Mutating a minibinder against D-tyrosyl-tRNA(Tyr) deacylase

The target is D-tyrosyl-tRNA(Tyr) deacylase from unclassified Flavobacteriales.

Target sequence: MKTVIQRVLNSSVSIDTKNQRSIGYGLVLFVGFCKDDFEDDLNWTINKILKMRIFYSNDPSKPLCITETKAEILVISQFTLLASLKKGKKPSWHKAANTEAAKILYNKFINKLSSDYDEKKIQRGYFGEKMNVHLNNDGPFTILLDSKVKS

Starting binder: GDDDRIVRVTVRVTFRSPDAMRVDYQHNVRVPPGDPDRRIAEAIAFLLEAALRLAADQRVTVEVEVRVS

Modelled complex:
Amino acid sequence: MKTVIQRVLNSSVSIDTKNQRSIGYGLVLFVGFCKDDFEDDLNWTINKILKMRIFYSNDPSKPLCITETKAEILVISQFTLLASLKKGKKPSWHKAANTEAAKILYNKFINKLSSDYDEKKIQRGYFGEKMNVHLNNDGPFTILLDSKVKS
Amino acid sequence: GDDDRIVRVTVRVTFRSPDAMRVDYQHNVRVPPGDPDRRIAEAIAFLLEAALRLAADQRVTVEVEVRVS
């Protein structure tokens, strides 16, 4: 799976003007699932997100991991964009999961993330909908994770 | 200092079909009086890089808004 991580002061996701979900200080995760993704890919990605030291502390030499903070997480599925790794006329072995498989993986990812972090601090996007995402960037600070190459 | 200006930079990425999604990357930039628009240009470049990493090979529309307060 591939993940684009953006640190934010706040963020929101909406479909049209009626339905909105938001977070304060924390992370936005744009997640894309490959058809060969399984539990180890999800677990590796979640463990990286929870253990990386990318948050400010009172001591600038001692950055915090998210579990040492009150930060929130917004999870946005963007599987089709990450599937652009299917360059050329032949599909690569990193083909995107279809919509049904991607939805299952998305729900599993959020359930595991909620269990390992804090369910009350996790928001999700509107899977398969036309979403408007707003990020008030902190830093700015962006990280890319790829579970297949573990970087 | 007190003479610094706050500039809001927004990079909007609009994804076309099949993923009709819009992402607004916003950042507030503190610009010192003696510092030219280099900080604004660096902020635009960073937000654009983040947006293009999300876009990958997809055709996207990118709009940049700079608002001086």
């Amino acid at each position: 799976m591939k993940t684009v991580i953006q640190r934010v002061l706040n963020s929101s996701v909406s479909i049209d003007t009626k339905n909105q979900r938001s977070i304060g200080y924390g992370l936005v995760l744009f997640v894309g699932f490959c058809k060969d993704d399984f539990e180890d890919d999800l677990n590796w990605t979640i463990n990286k997100i929870l253990k990386m030291r990318i948050f400010y502390s009172n001591d600038p030499s001692k950055p915090l991991c998210i579990t040492e903070t009150k930060a929130e997480i917004l999870v946005i599925s963007q599987f089709t964009l990450l599937a652009s790794l299917k360059k050329g006329k032949k599909p690569s072995w990193h083909k995107a999961a279809n919509t049904e498989a991607a939805k299952i993986l998305y729900n599993k990812f959020i359930n595991k993330l909620s269990s390992d972090y804090d369910e009350k601090k996790i928001q999700r996007g509107y899977f398969g909908e036309k979403m408007n995402v707003h990020l008030n960037n902190d830093g700015p600070f962006t990280i890319l994770l790829d579970s297949k190459v573990k970087s | 200092g007190d003479d610094d200006r706050i500039v809001r930079v927004t990079v909007r990425v609009t994804f076309r079909s099949p993923d009709a999604m819009r992402v607004d990357y916003q950042h507030n930039v503190r610009v010192p009086p003696g510092d030219p628009d280099r900080r604004i240009a660096e902020a635009i470049a960073f937000l654009l890089e983040a947006a293009l990493r999300l876009a990958a090979d997809q055709r996207v529309t990118v709009e940049v808004e700079v608002r001086v307060s």

All structures and binding effects here are computed, not measured.

Round 1. Q: What happens on mutating the binder's phenylalanine 46 to tyrosine, arginine 53 to serine and glutamine 58 to leucine? A: Predicted affinity holds about level. Helix residue 46 keeps the target's Pro140, adding contact with Phe141 and a hydrogen bond to the Thr142 backbone. The shorter Ser53, however, only grazes the target's Leu144, so gains and losses may cancel. The starting design remains the parent sequence.

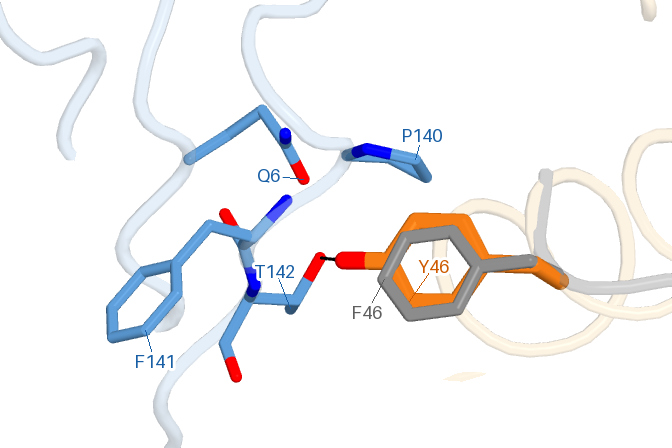
Phenylalanine 46 to tyrosine near the target's Pro140, Phe141 and Thr142, with the old side chain gray, the new one orange and target residues blue. Each close-up shows one of several predicted models, with close polar atoms joined by dashes; the text goes by what most predictions agree on, which may be fewer bonds.

Round 2. Q: What about glutamine 26 to leucine, histidine 27 to glutamine and aspartate 57 to glycine? A: The set is predicted to boost binding. In the binder's second strand, Leu26 trades a hydrogen bond to the target's His134 for packing on His134 and Asn136, keeping its backbone bonds. Gln27 loses histidine's bonds to the target backbone, and Gly57 leaves the target's Ser84. Nonpolar packing may outweigh these losses, though no mutation is isolated. This becomes the parent sequence.

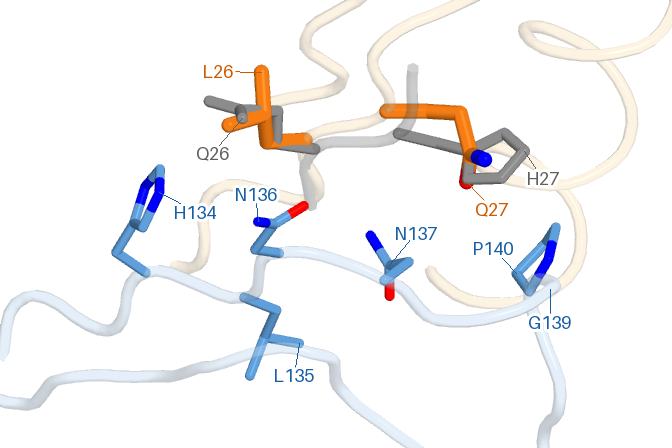
Glutamine 26 to leucine and histidine 27 to glutamine, with the target's His134, Asn136 and Pro140.

Round 3. Q: How do serine 17 to proline, tyrosine 25 to leucine, leucine 26 to valine and arginine 53 to alanine fare? A: Predicted affinity rises. Leu25, Val26 and Ala53 keep packing on the target's Leu135, His134 and Leu144, respectively, although arginine's hydrogen bond to Thr142 disappears. Pro17 makes no lasting contact, but the binder's nearby Phe15, Pro18 and Asp19 gain packing around the target's Gln78 and Thr80. Proline may stiffen this loop, and valine suits a strand. All four enter the parent sequence.

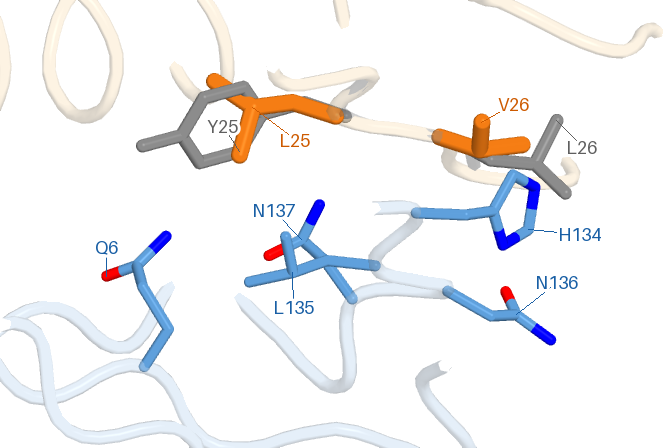
Leucine 26 to valine and tyrosine 25 to leucine, beside the target's His134 and Leu135.

Round 4. Q: What follows from arginine 8 to glutamate, methionine 21 to glutamate, arginine 22 to valine and leucine 25 to isoleucine? A: Predicted affinity falls sharply. Strand residue 21 gains a hydrogen bond to the target's Gln78 but loses Phe30, and a charge probably suits this greasy patch poorly. Val22 drops the bond to the target's Asn132, and Ile25 only brushes Leu135. Binder position 8 makes no steady contact either way. The parent sequence stays.

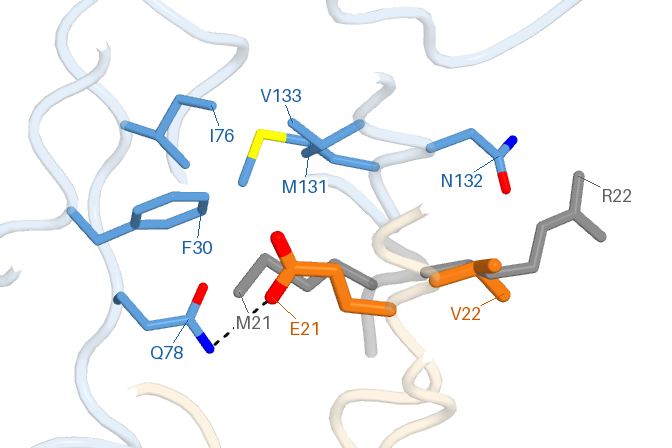
Methionine 21 to glutamate and arginine 22 to valine, with the target's Phe30, Gln78 and Asn132.

Round 5. Q: And arginine 8 to glutamine, arginine 22 to histidine, valine 23 to phenylalanine and glycine 57 to serine? A: These are computed to be strongly unfavorable and are dropped. No reliable bound arrangement emerges, so the new contacts are unknown. The parent's Val23 sits against the target's Phe30 and Val133, where a ring might not fit.

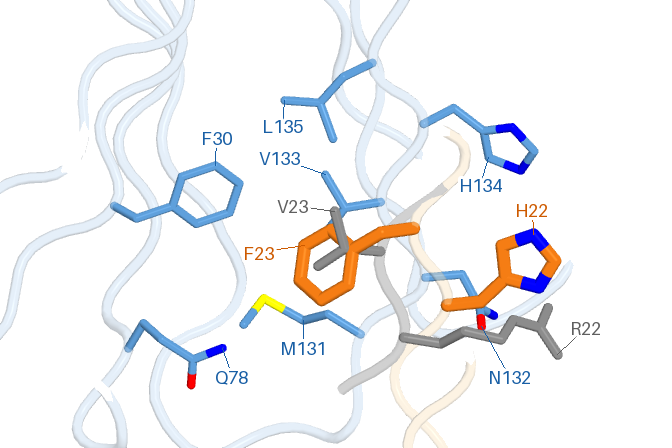
Arginine 22 to histidine and valine 23 to phenylalanine, with the target's Phe30, Asn132 and Val133.

Round 6. Q: What comes of phenylalanine 15 to valine, aspartate 19 to glutamate, valine 23 to serine and glutamine 27 to tryptophan? A: They are predicted to diminish binding greatly, and the parent sequence stands. The binder cannot be placed with confidence, so any explanation is tentative. Serine may weaken nonpolar packing at 23, while the longer glutamate could upset Asp19's hydrogen bonds to the target's Phe79 and Thr80.

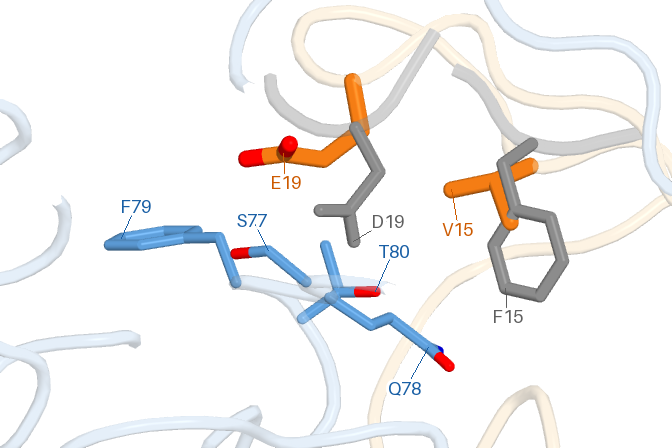
Aspartate 19 to glutamate and phenylalanine 15 to valine, laid onto the parent's pose by the target's Gln78, Phe79 and Thr80.

Round 7. Q: What is the effect of proline 18 to glycine, aspartate 24 to glutamate, phenylalanine 46 to alanine and leucine 54 to isoleucine? A: Predicted affinity barely moves. Gly18 exchanges packing on the target's Phe79, Thr80 and Trp93 for a backbone bond to Lys130. Glu24 and Ala46 preserve their predecessors' contacts, and helix residue 54 still packs on the target's Val4 and Phe30, though its bond to Gln78 goes. The parent sequence is retained.

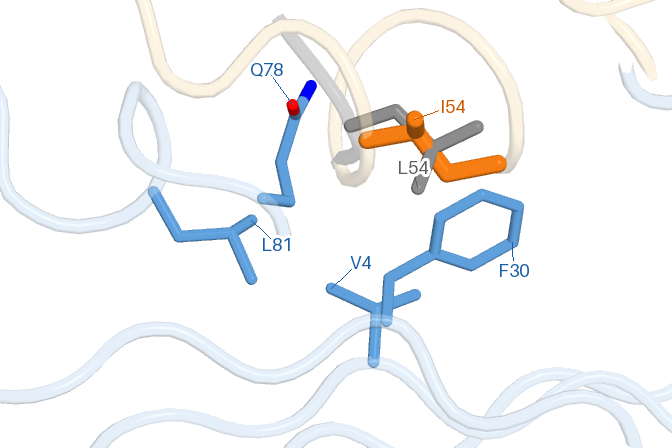
Leucine 54 to isoleucine, with the target's Val4, Phe30 and Gln78.

Round 8. Q: How does the binder respond to alanine 20 to leucine, asparagine 28 to proline and leucine 54 to isoleucine? A: The combination is computed to be unfavorable. Loop residue 20 gains packing on the target's Lys130 and a backbone bond to Met131, while Ile54 loses Val4. Pro28 hardly meets the target, but it lacks a backbone NH and could disturb the binder's own sheet. None is kept.

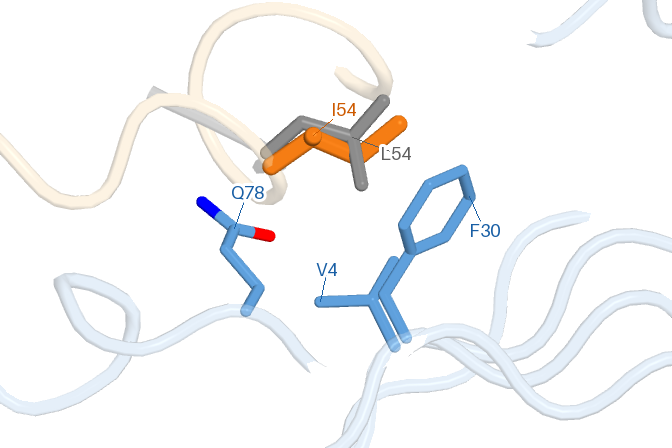
Leucine 54 to isoleucine, beside the target's Val4 and Phe30.

Round 9. Q: What about arginine 22 to glutamate, valine 26 to leucine, phenylalanine 46 to leucine and leucine 47 to valine? A: Predicted affinity falls, so the parent sequence stays. Leu26 regains the target's Asn136 and Leu46 keeps Pro140, but Glu22 loses the bond to Asn132. The shorter Val47 in the helix scarcely reaches the target's Asn137, and the binder's Leu25 slips off Leu135. Thinner packing may contribute.

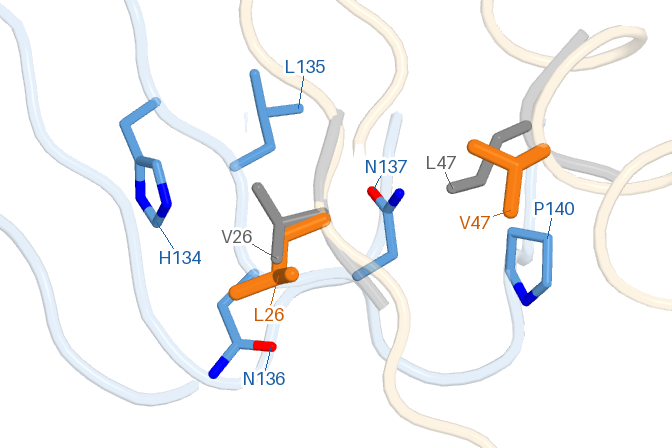
Valine 26 to leucine and leucine 47 to valine, with the target's His134, Asn136 and Asn137.

Round 10. Q: What results from phenylalanine 15 to tyrosine, alanine 20 to leucine, arginine 22 to methionine and glycine 57 to proline? A: The set is predicted to diminish binding and is discarded. Tyr15, Leu20 and Pro57 add packing on the target's Thr80, Lys130 and Leu85, respectively, while Met22 touches Asn132 without a hydrogen bond. The binder's Pro18 and Asp19 lose part of their hold on target residues 78 to 80, suggesting a displaced loop.

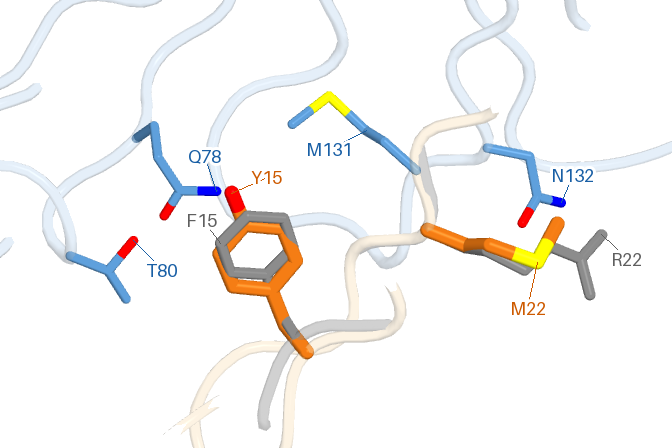
Arginine 22 to methionine and phenylalanine 15 to tyrosine, with the target's Gln78, Thr80 and Asn132.

Round 11. Q: How do asparagine 28 to proline, leucine 54 to isoleucine and threonine 61 to proline compare with the parent sequence? A: Predicted affinity falls steeply, and they are not kept. Ile54 retains leucine's contacts and neither proline packs on the target, so these residues' contacts explain little. Prolines in the second and third strands may distort the binder's sheet, consistent with its Phe15 and Asp19 losing target contacts.

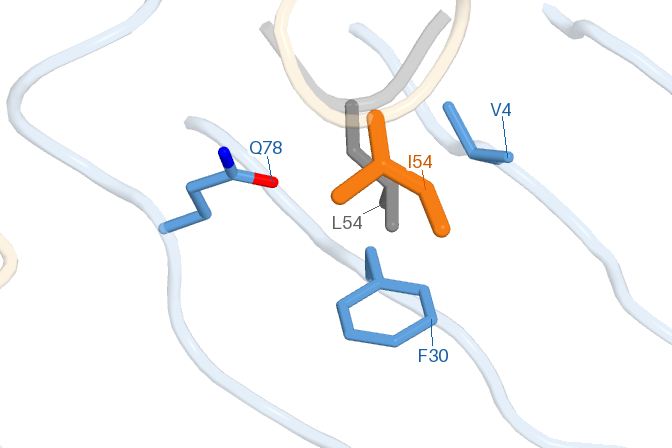
Leucine 54 to isoleucine, near the target's Val4, Phe30 and Gln78.

Round 12. Q: What happens with valine 23 to isoleucine, leucine 25 to tyrosine and valine 26 to asparagine? A: These strand mutations are computed to be highly unfavorable. Ile23 keeps the target's Phe30 and Val133, but Tyr25 only skims Leu135. Polar Asn26 gains a bond to the target's Leu135 backbone and stops packing on His134, probably a poor exchange. The parent sequence stands.

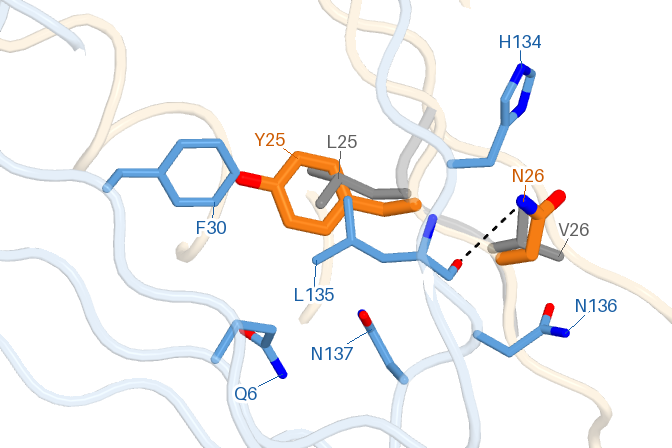
Valine 26 to asparagine and leucine 25 to tyrosine, with the target's His134 and Leu135.

Round 13. Q: And methionine 21 to tyrosine, leucine 25 to tryptophan, valine 26 to threonine and alanine 56 to phenylalanine? A: Predicted affinity falls a long way, leaving the parent sequence in place. Tyr21 hydrogen-bonds to the target's Gln78 but loses Phe30, which Trp25 now reaches. Thr26 gives up the target's His134, and loop residue 56 shifts from Leu81 to Ala83. The added bulk apparently cannot offset the lost packing.

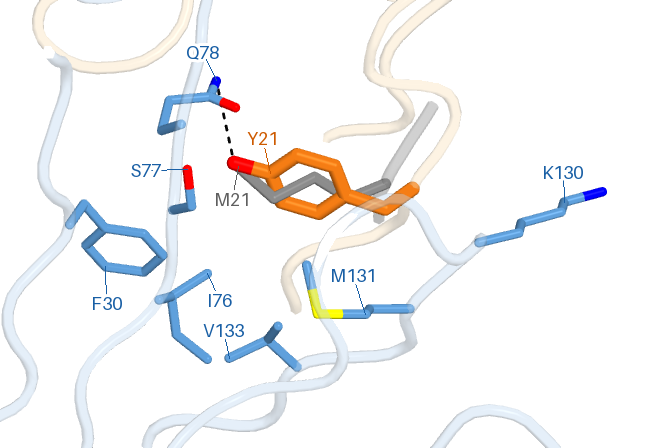
Methionine 21 to tyrosine, among the target's Phe30, Gln78 and Met131.

Round 14. Q: What do methionine 21 to phenylalanine, asparagine 28 to aspartate and glycine 57 to alanine do? A: They are predicted to diminish binding markedly and are set aside. Ala57 gains the target's Ala83 and Leu85, and Asp28 makes no steady contact. Phe21, though nonpolar, loses the target's Phe30 just as glutamate and tyrosine do, suggesting that methionine's slim, flexible shape matters.

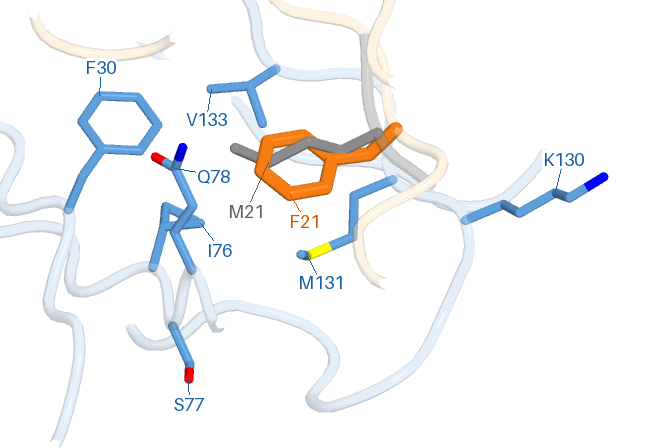
Methionine 21 to phenylalanine, with the target's Phe30, Gln78 and Met131.

Round 15. Q: What follows from valine 26 to histidine, leucine 54 to phenylalanine and glutamine 58 to leucine? A: The trio is computed to be very unfavorable. His26 adds a hydrogen bond to the target's His134 but loses one to Asn137, and Phe54 keeps leucine's contacts. Loop residue 58 can no longer hydrogen-bond to the target's Thr80, and the binder's Leu25 leaves Leu135. These losses may share the blame. The parent sequence stays.

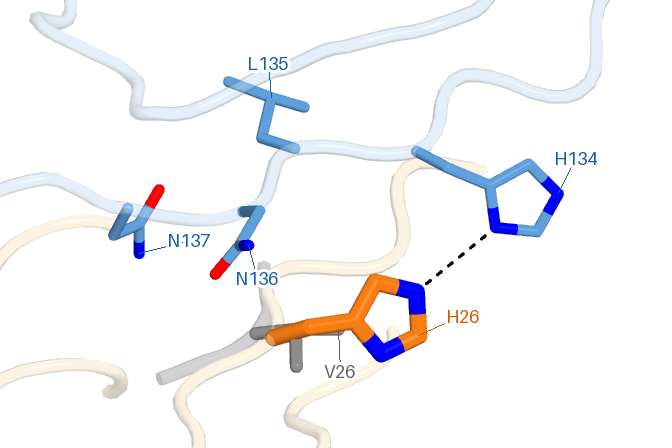
Valine 26 to histidine, beside the target's His134 and Asn137.

Round 16. Q: How do arginine 22 to valine, aspartate 24 to asparagine, leucine 25 to phenylalanine and valine 26 to tryptophan fare? A: Predicted affinity is essentially unchanged. The backbone pairing survives, and Asn24 takes over the bond to the target's Asn132 that Val22 cannot make. Phe25 holds the target's Leu135, while Trp26 moves from His134 to Leu135 and Asn136. These positions evidently can accept large rings, but the parent sequence is retained.

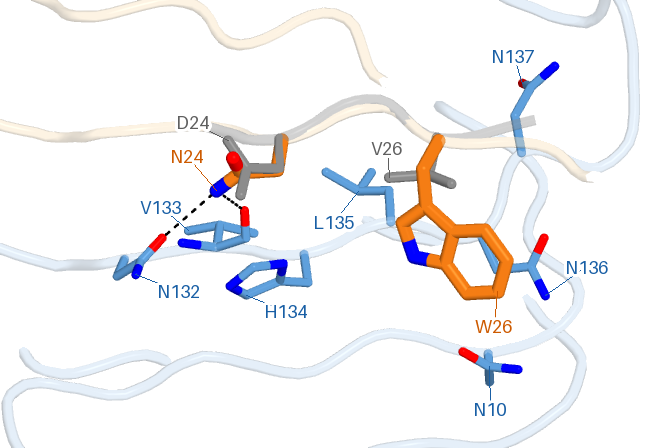
Valine 26 to tryptophan and aspartate 24 to asparagine, along the target's Asn132, His134, Leu135 and Asn136.

Round 17. Q: What about alanine 20 to valine, leucine 47 to phenylalanine, alanine 53 to isoleucine and glutamine 58 to tyrosine? A: Predicted affinity falls heavily, and none is kept. Val20 gains the target's Lys130 and Met131, Phe47 keeps Asn137, and Ile53 switches from Leu144 to Val4. Tyr58 reaches the target's Trp93 but forfeits the Thr80 hydrogen bond. The binder's Val26 also loses a bond to Asn137, perhaps because a bulkier helix shifts the strand.

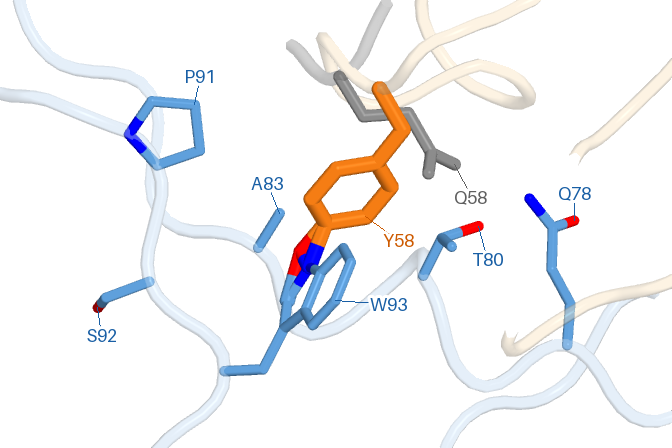
Glutamine 58 to tyrosine, with the target's Thr80 and Trp93.

Round 18. Q: What comes of aspartate 24 to glutamate, phenylalanine 46 to leucine and glycine 57 to tyrosine? A: The set is computed to be roughly neutral. Glu24 adds a hydrogen bond to the target's His134, Leu46 keeps Pro140, and Tyr57 packs on Leu85 and Pro91. The binder's Asp19 and Val23 lose packing on the target's Phe79 and Val133, possibly offsetting those gains. The parent sequence stays.

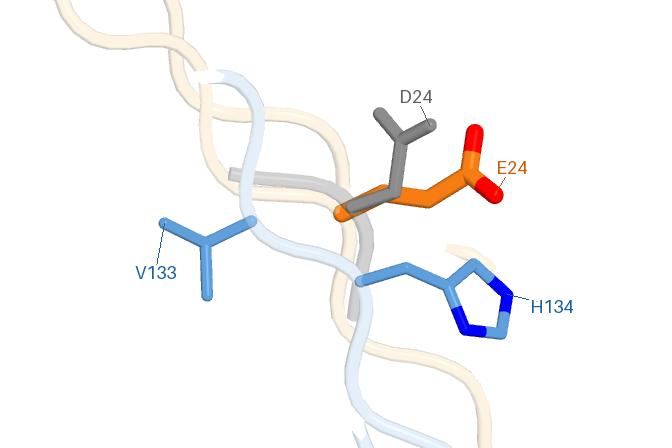
Aspartate 24 to glutamate, beside the target's Val133 and His134.

The best design overall comes from round 3 and carries Pro17, Leu25, Val26, Gln27, Ala53 and Gly57. Its predicted affinity is far above the start's, and its interface is modelled with confidence.

Final binder: GDDDRIVRVTVRVTFRPPDAMRVDLVQNVRVPPGDPDRRIAEAIAFLLEAALALAAGQRVTVEVEVRVS

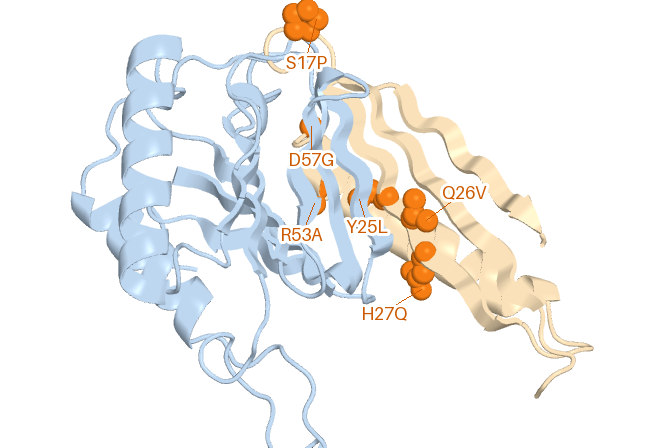
The final complex, with the target pale blue, the binder pale orange and side chains that differ from the start as orange spheres.

The predictions favor a binder strand that pairs its backbone, through positions 22, 24 and 26, with the target's Met131 to Asn137. Because mutations come in groups, side-chain preferences are inferences. Flexible Met21 and small Val23 suit the patch around the target's Phe30, and every variant replacing either fares far worse. Position 25 favors leucine or phenylalanine against the target's Leu135, and position 26 a hydrophobic side chain such as valine.

Around the strand, the predictions favor keeping Phe15, Asp19 and Gln58 against the target's Gln78 to Thr80, with proline at 17 and alanine at 20. On the helix, Leu47 meets the target's Asn137, small Ala53 meets Leu144, and an aliphatic residue at 54 covers Val4 and Phe30. Binder positions 24 and 46 appear tolerant. The predictions argue against charge or rings at 21, asparagine, threonine or histidine at 26, prolines within strands, and extra peripheral contacts that cost central packing.